Interface review of an antibody Fv against a Pseudomonas DUF3509 protein

The starting design was an antibody Fv that lay across strands and helices of its target, a DUF3509 domain-containing protein from Pseudomonas. All structures and binding effects described here were computed, not measured.

Target: MYLSHKLMDKYISRFTKETGCQLELERGPTGICFKAISTEGQCLGQRHLSTSQLGNGVLVQAVMLDFIAQVKRLQELGGKTVTTGSHSLRDDSGAAPRH

Starting design: VH: QVQLVQSGAEVKKPGASVKVSCKASGYDFTRYRMHWVRQAPGQGLEWMGYINGLSGRTNYHQNFKDRVTMTRDTSISTAYMELSRLRSDDTAVYYCARGSLGWSSYDFFEPWGQGTTVTVSS VL: DIVMSQSPSSLSASVGDRVTITCKSSQSLQLFNFGDNPLAWYQQKPGKSPKLLIYWASTRASGVPDRFSGSGSGTDFTLTISSLQPEDFATYYCQQAYYTYTFGQGTKLEIK

Predicted structure:
């Protein structure tokens, strides 16, 4: 399965529908960083996919679904995601890739 | 109707700062990036950076990183670009332009503001 | 930055002519291993702001006449005006959105 901008837009829309968050994409020289931005403007977490990983639509789908689930878990806990706290997810600073 | 209206022309001396405003109407300001692009007299278009309308997060081109500050006020749907330590080669028309929805990495610019002429001379 | 090179720098043509403007990038703009090229074309008339004509290399923006078409992929892109009209007198810019945002130097179209 090849990723296209139309398929990517579909995943982005699903992310927003499922989580209520804006998914902000930042392209760099090595790939894309995906950041979940709450309605208050706070970053709840991020994922990075390299250029080669973006060519794998099955991997992209799996990463997006995992990211949705993670954000939903944080929202259900009611905890402040700007906590200072812990978390593999307290990950504005770049957690290890999950794939 | 989607519209971007910019502040008026400015004349500045070298070493000063300028702050250009861009008021958006006709769409949800917080769902889009706002880009700033300048055009020196007789020259092409130069991308300066963007601000995310919701989060206020910015991305600056390296050439402007040390001198530019982009901000926004969501309550009045307005973006701002401030350029400091002006020099004569900063003389240009400065445009704001709306990018794609703020969750895309691939922005194309539509619409554009009318432009703000900034003249830097002693 | 990705350098975008347009040719010609200027040209003169008559109403009704077919006009072709080219844009070449310093590296491939192709995304996702296949298909997508984040390349746009803008029209700018003297004293006015740019107007989006084409995005994703070949998709016409809303309200843009069908005489404007875009094509190309990878490093080589083309804007075609199939039957030039008097209102098409302008400067045309290509723009990449692959990494950062850079514009071609522009092509000034003058009508004879």
């Amino acid at each position: 399965m090849y990723l296209s901008h139309k398929l990517m837009d579909k995943y982005i829309s699903r992310f927003t529908k499922e989580t209520g968050c804006q998914l902000e994409l930042e392209r760099g020289p090595t790939g894309i960083c995906f950041k979940a931005i709450s309605t208050e403007g706070q970053c709840l977490g991020q994922r990075h996919l390299s250029t080669s990983q973006l060519g794998n639509g099955v991997l992209v789908q799996a990463v997006m679904l995992d990211f949705i689930a993670q954000v939903k878990r944080l929202q259900e806990l009611g905890g402040k995601t700007v906590t200072t706290g812990s978390h593999s997810l307290r990950d504005d600073s770049g957690a290890a890739p999950r794939h | 109707q989607v519209q971007l209206v910019q502040s008026g022309a400015e004349v500045k001396k070298p070493g000063a700062s300028v702050k250009v405003s861009c008021k958006a109407s006709g769409y949800d300001f917080t769902r889009y990036r706002m880009h700033w692009v300048r055009q020196a007299p007789g020259q092409g278009l130069e991308w300066m950076g963007y601000i995310n309308g919701l989060s206020g997060r910015t991305n600056y081109h390296q050439n402007f990183k040390d001198r530019v500050t982009m901000t926004r006020d969501t309550s009045i749907s307005t973006a701002y670009m401030e350029l400091s330590r002006l020099r004569s080669d900063d003389t240009a028309v400065y445009y704001c332009a709306r990018g794609s929805l703020g969750w895309s990495s691939y922005d194309f610019f539509e619409p554009w503001g009318q432009g703000t002429t900034v003249t830097v001379s002693s | 930055d990705i350098v975008m090179s347009q040719s010609p720098s200027s040209l003169s043509a008559s109403v009704g002519d077919r006009v072709t403007i080219t844009c070449k990038s310093s590296q491939s703009l192709q995304l996702f291993n296949f298909g997508d090229n984040p390349l746009a074309w803008y029209q700018q008339k003297p004293g006015k702001s740019p107007k989006l004509l084409i995005y994703w290399a070949s998709t016409r923006a809303s309200g843009v006449p069908d005489r404007f078409s875009g094509s190309g992929s990878g490093t080589d892109f083309t804007l075609t005006i199939s039957s030039l009209q008097p209102e098409d007198f302008a400067t045309y810019y290509c723009q990449q959105a692959y990494y950062t945002y850079t514009f071609g130097q522009g092509t000034k179209l003058e009508i004879k």

Numbering is sequential along each chain. Binder residues are marked heavy or light, and unmarked residues are the target's.

The heavy chain covered the strand from Gln22 to Arg27, with heavy Asn52 hydrogen bonding to Gln22 and Glu24, and heavy Arg33 to the Leu25 backbone. The light chain met the N-terminal region, where light Phe32, light Asp36 and light Trp56 gathered around His5.

The first candidate, light F32V, shrank a CDR-L1 side chain that rested on Leu3, Ser4, His5 and Leu54. Its predicted grip was no tighter or looser than before. The valine only grazed Gly55, suggesting that the phenyl ring's contacts had contributed little.

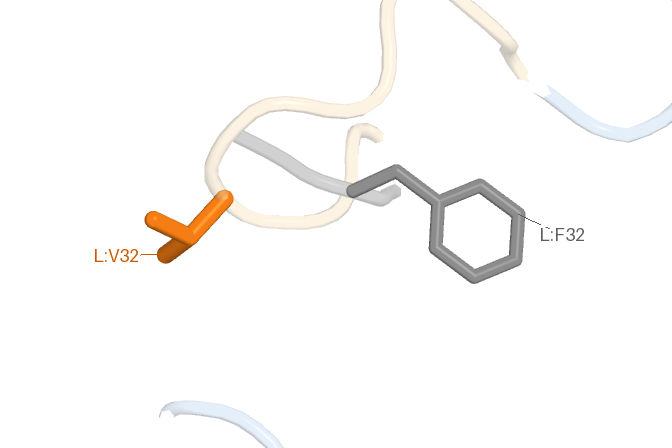
Light F32V, with no target residue near enough to draw; close-ups show the old side chain gray, the new one orange and target residues blue. Dashes in these pictures mark polar contacts in a single prediction; the discussion ignores those that don't recur across predictions.

Light D36M replaced an aspartate that lay against Ser4 and His5 and hydrogen bonded to the histidine's side chain and backbone. Under this swap, computed affinity fell sharply. No reliable pose emerged, but methionine cannot reproduce a carboxylate's hydrogen bonding, which was the likely cost.

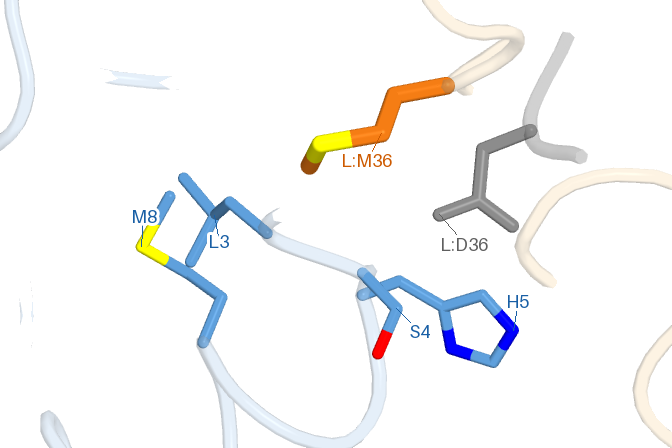
Light D36M with target Leu3, Ser4, His5 and Met8.

Heavy G102K put a long cation in CDR-H3, where glycine had skimmed Gln22, Leu23 and Glu24. The variant was expected to keep the affinity of the running best. The lysine found no lasting partner despite the nearby Glu24, and probably faced solvent.

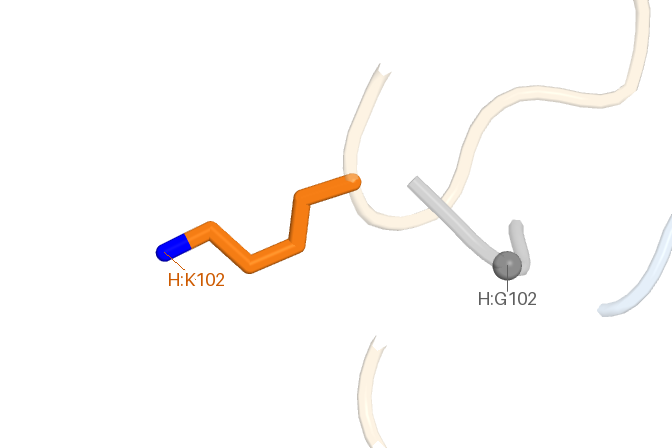
Heavy G102K, with the old binder overlaid on the new pose.

Heavy W103Y exchanged the indole lying on Ile12, Gln22 and Leu23 for a phenol. In the modelled complex, it bound about as favorably as the running best. Tyrosine kept only Ile12, and heavy Tyr106 moved from Arg27 to Leu25. A new salt bridge from heavy Arg33 to Glu24 may have helped offset the losses.

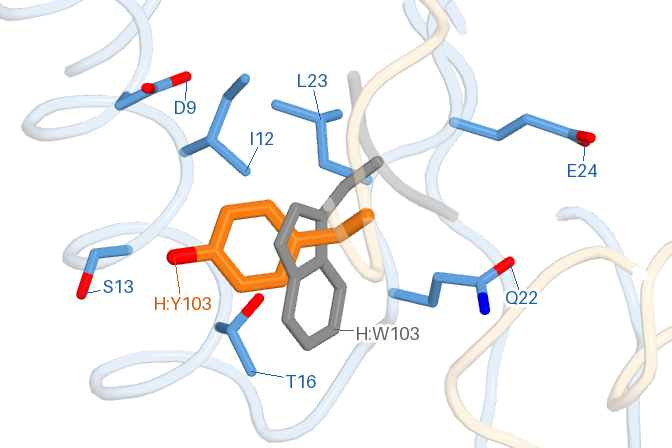
Heavy W103Y with target Ile12, Gln22 and Leu23.

The next candidate combined heavy W103L, heavy S105Q and light N33S, changing that same tryptophan, a serine against Leu25 and an asparagine against Tyr2. The affinity prediction came back flat. The leucine touched Gln22 and Glu24 and made a backbone hydrogen bond with Leu25, the glutamine reached along Leu25 to Arg27 and over to Ile32, and the new serine kept Tyr2. The indole appeared replaceable.

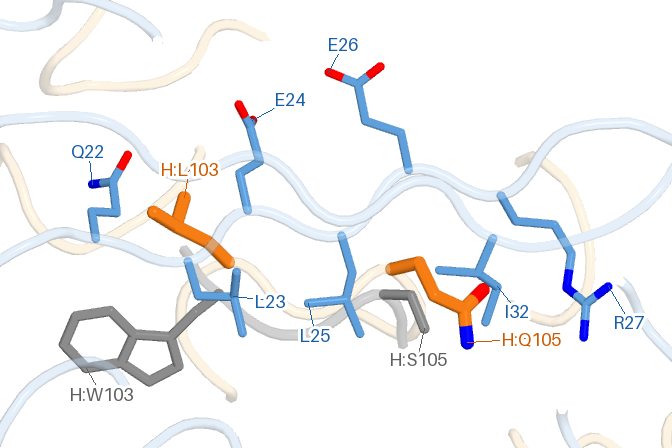
Heavy W103L and S105Q with target Gln22 through Arg27 and Ile32.

Light D36L put a branched hydrocarbon in place of the aspartate bonded to His5. Adding it was predicted to make binding much weaker. The complex could not be placed with confidence. Leucine is close to aspartate in size, so this result and the methionine one pointed to a need for polar bonding at His5.

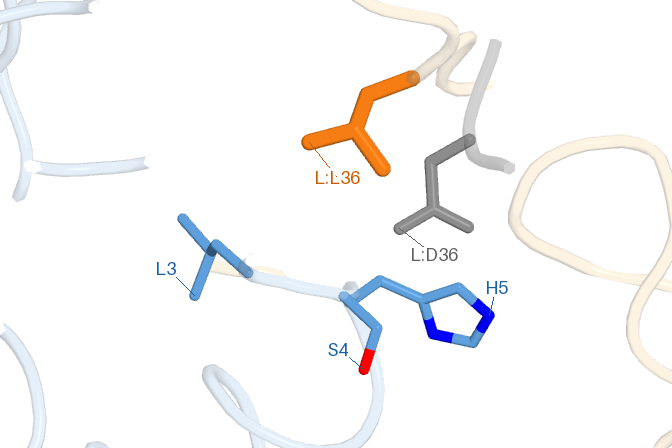
Light D36L with target Leu3, Ser4 and His5.

Heavy Y50F, heavy S104D and light F32I came together. The tyrosine had brushed Glu26, the serine had brushed Leu25, and the phenylalanine had lain on Leu3 through His5 and Leu54. The modelled grip was looser than before. With no dependable pose, contacts could not explain why. An added carboxylate might have been unwelcome near the target's acidic residues, but its effect was not isolated.

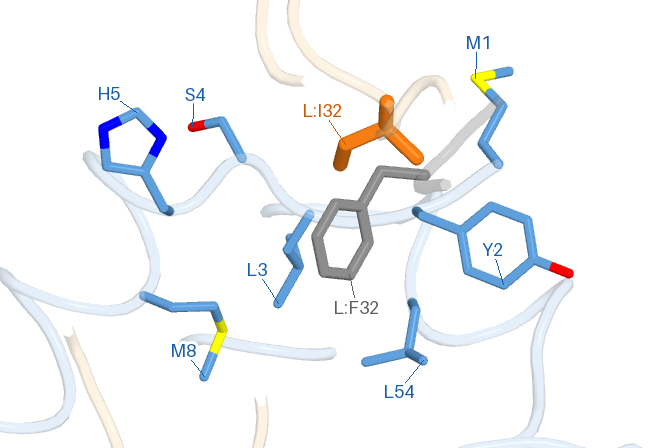
Light F32I with target Leu3, Ser4, His5 and Leu54.

Heavy S55F enlarged a CDR-H2 serine that lightly touched Glu24, Ile37 and Gly41. With this swap, predicted affinity moved downward. The pose was uncertain, so crowding by the ring remained only a plausible explanation.

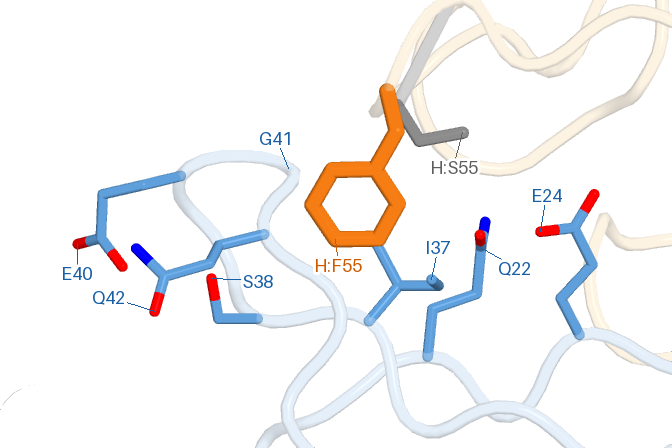
Heavy S55F overlaid on the earlier pose, with target Glu24, Ile37 and Gly41.

Heavy N52R, heavy G102Q and light F32H altered the asparagine bonded to Gln22 and Glu24, the glycine beside that strand, and the ring on the N-terminal region. The candidate was predicted to retain about the same affinity. Arginine formed a salt bridge with Glu24, glutamine bonded to Gln22, both bonded to the Leu25 backbone, and histidine settled on Thr51 and Gly55. Heavy Thr30 lost its bond to Gln22, so one polar network seemed to have replaced another of similar worth.

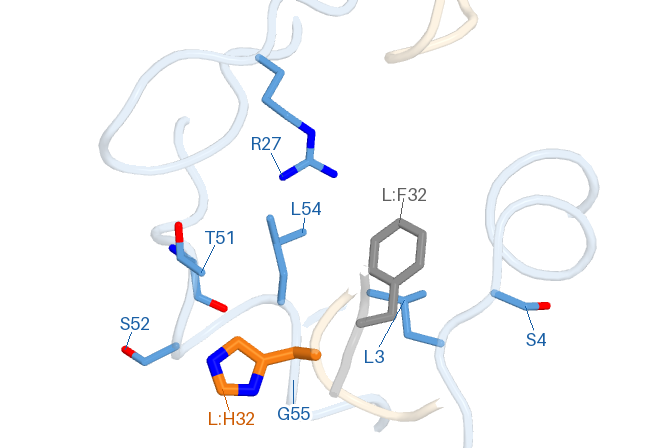
Light F32H with target Leu3, Ser4, Thr51 and Gly55.

Light F32Y added a hydroxyl to the ring that touched Leu3, Ser4, His5 and Leu54. In the computed complex, this variant bound more favorably and became the running best. The tyrosine sat on Thr51 and Leu54, light Phe34 gained Ser4, and heavy Arg33 took over the Glu24 salt bridge from heavy Arg57. Since valine had been neutral, the gain probably reflected how a large ring with a polar tip seated the loop.

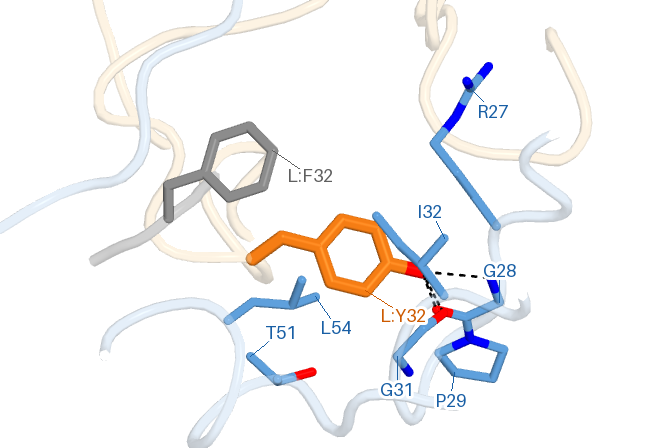
Light F32Y with target Arg27, Thr51 and Leu54, the old binder overlaid on the new pose.

On that background, heavy S104K replaced a serine that now hydrogen bonded to Asp9. Computed affinity stayed about level. Lysine lay against Asp9 and formed a salt bridge, perhaps worth no more than the hydrogen bond once the charges had shed water.

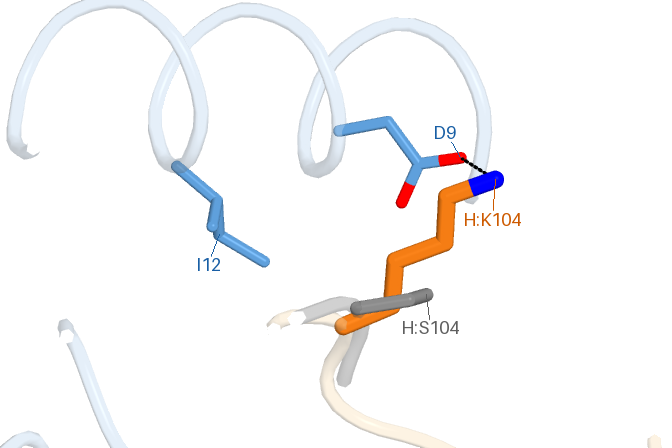
Heavy S104K with target Asp9 and Ile12.

Heavy Y50S, heavy S55G and light F34W followed. The tyrosine had grazed Glu24 and Glu26, the serine had rested on Ile37 and Gly41, and the phenylalanine had covered Leu3 and Ser4, with a backbone bond to Leu3. Together the swaps were expected to weaken binding. Tryptophan extended to His5, Met8 and Leu54, but neither heavy position held a stable contact, and other heavy-chain links to Gln22 and Glu24 broke. Losses along the strand apparently outweighed the broader packing.

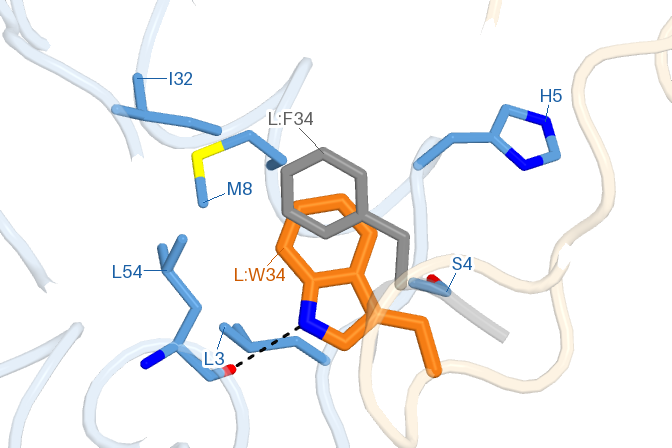
Light F34W with target Leu3, His5, Met8 and Leu54.

Heavy N52K, heavy S55K and light W56N replaced the asparagine bonded to Gln22 and Glu24, the serine on Ile37 and Gly41, and the tryptophan against His5. The predicted grip was far looser than before. The pose shifted: heavy Lys52 touched Glu24 without the hydrogen bonds, heavy Lys55 made only glancing contacts, and light Asn56 let go of His5. Disturbing both patches probably mattered, though no single swap could be blamed.

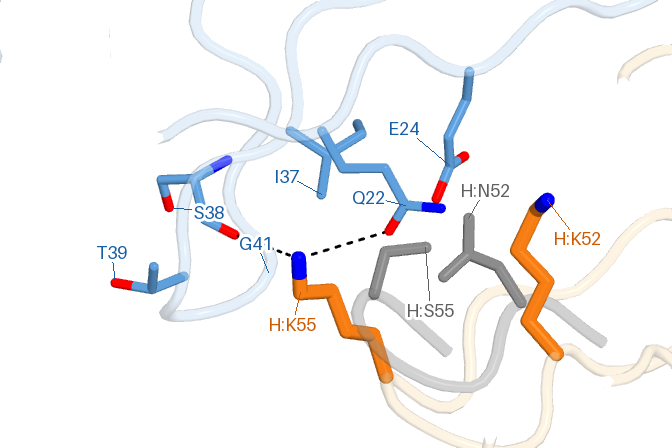
Heavy S55K and N52K with target Gln22, Glu24, Ile37 and Gly41.

Heavy R31N, heavy W103G and light Y98L changed an arginine at the edge of Gln22, a tryptophan now lying on Thr16 and Gln22, and a tyrosine skimming Arg27. Under these swaps, modelled affinity rose greatly, and all three joined light F32Y in the running best. The new residues only brushed Gln22, Asp9 and Arg27, respectively, while light Leu31 gained Pro29 and Thr51. Direct contacts did not explain so large a gain. Removing bulk may have let the loops settle, but the swaps were not tested separately.

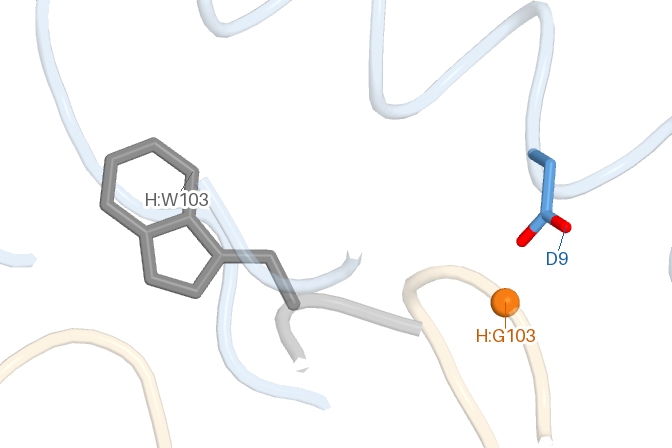
Heavy W103G with target Asp9, the old binder overlaid on the new pose.

Heavy L54K put a charge where leucine rested on Gln22, Ile37 and Gly41. The variant was predicted to lose affinity. Lysine kept Gln22 and Ile37 but not Gly41, and its charged tip likely suited the surface around Ile37 less than a branched hydrocarbon did.

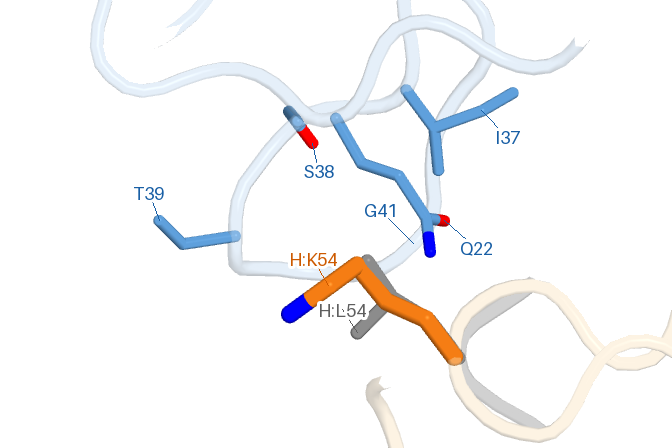
Heavy L54K with target Gln22, Ile37 and Gly41.

Heavy T30L, heavy G103W and light Y32E were then combined. The threonine's backbone bonded to Gln22, and the glycine grazed Asp9. The tyrosine by now nestled among Arg27, Gly31, Ile32, Thr51 and Leu54 and bonded to the Gly28 backbone. As modelled, the candidate bound far less favorably than the running best. Leucine kept the backbone bond, but the pose moved, tryptophan scarcely reached Leu25, and glutamate only skimmed Thr51 and Ser52. Emptying the tyrosine's niche was a likely cause, and the restored indole may have contributed.

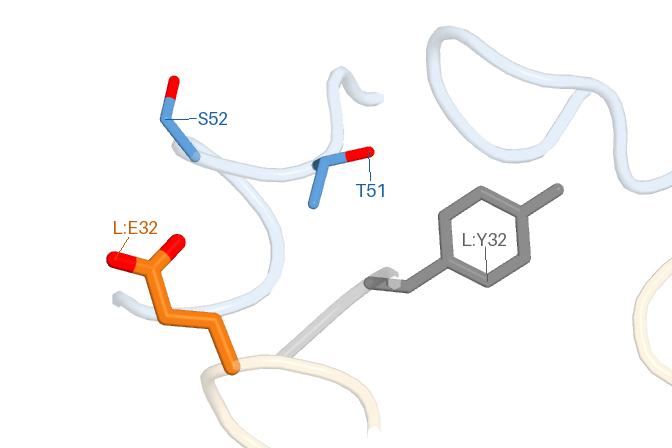
Light Y32E with target Thr51 and Ser52, the old binder overlaid on the new pose.

Heavy R33K, heavy R57Q and light A97G came next. Heavy Arg33 had held Glu24 and the Leu25 backbone, heavy Arg57 had paired with Glu26 and leaned on Lys35, and the alanine had brushed Arg27. The affinity prediction came back steeply down. Lysine and glycine made no persistent contact, glutamine lay on Glu24 and Ile37, and heavy Ser105 and heavy Tyr106 lost Arg27. Losing both salt bridges probably drove the drop; lysine kept the charge but lacked arginine's broad hydrogen bonding group.

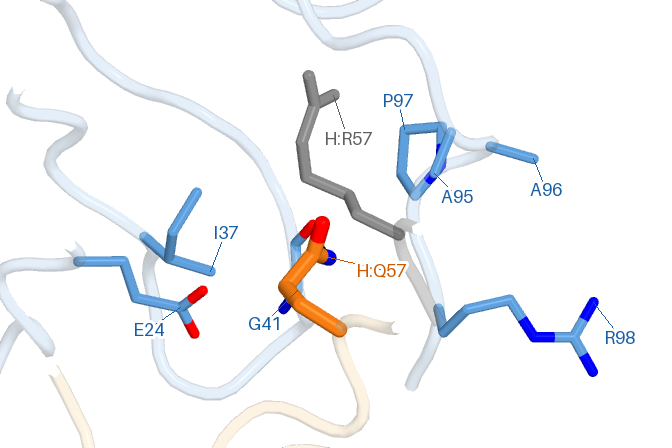
Heavy R57Q with target Glu24, Ile37 and Gly41.

Heavy L101K changed a CDR-H3 leucine with no consistent target contact. Adding it was expected to make binding no different. The lysine also stayed clear of the target, which presumably explained the tolerance.

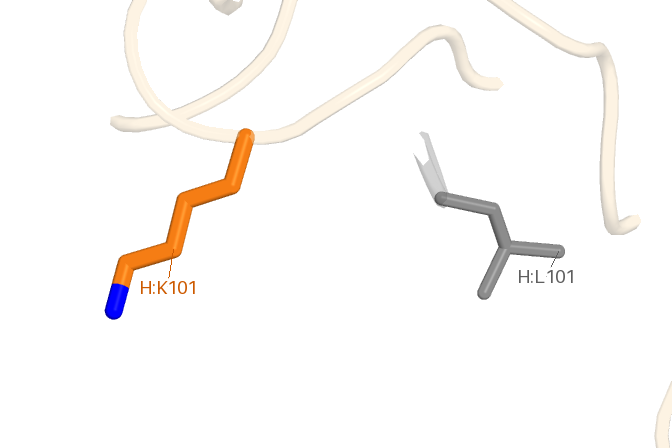
Heavy L101K, with the old binder overlaid on the new pose.

The best design overall carried heavy R31N, heavy W103G, light F32Y and light Y98L. Its interface was modelled with confidence, and its predicted binding was far better than the start's.

Final design: VH: QVQLVQSGAEVKKPGASVKVSCKASGYDFTNYRMHWVRQAPGQGLEWMGYINGLSGRTNYHQNFKDRVTMTRDTSISTAYMELSRLRSDDTAVYYCARGSLGGSSYDFFEPWGQGTTVTVSS VL: DIVMSQSPSSLSASVGDRVTITCKSSQSLQLYNFGDNPLAWYQQKPGKSPKLLIYWASTRASGVPDRFSGSGSGTDFTLTISSLQPEDFATYYCQQALYTYTFGQGTKLEIK

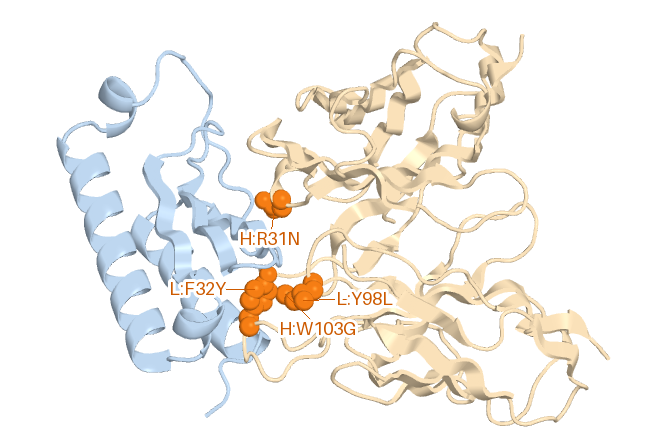
The final complex, with the target pale blue, the binder pale orange and side chains that differ from the start as orange spheres.

Along the target's strand, the predictions favored polar partners: arginines at heavy 33 and 57 for Glu24 and Glu26, and hydrogen bonds to Gln22 from heavy Asn52 and the heavy Thr30 backbone. Beside Ile37, they favored a hydrophobic heavy Leu54 and a small heavy Ser55. On the light chain, the clearest preferences were aspartate at light 36 for His5 and tyrosine at light 32 against Thr51 and Leu54, with light Leu31, light Phe34, light Trp56 and light Tyr99 supplying the surrounding packing. Smaller residues at heavy 31, heavy 103 and light 98 were favored as a set.

The predictions argued against hydrophobic replacements at light 36, a large ring at heavy 55, lysine at heavy 54, and combinations that removed both bridging arginines or put an acid at light 32. Lysines at heavy 101, 102 and 104 brought no computed gain, so added positive charge alone did not appear to be what this target wanted.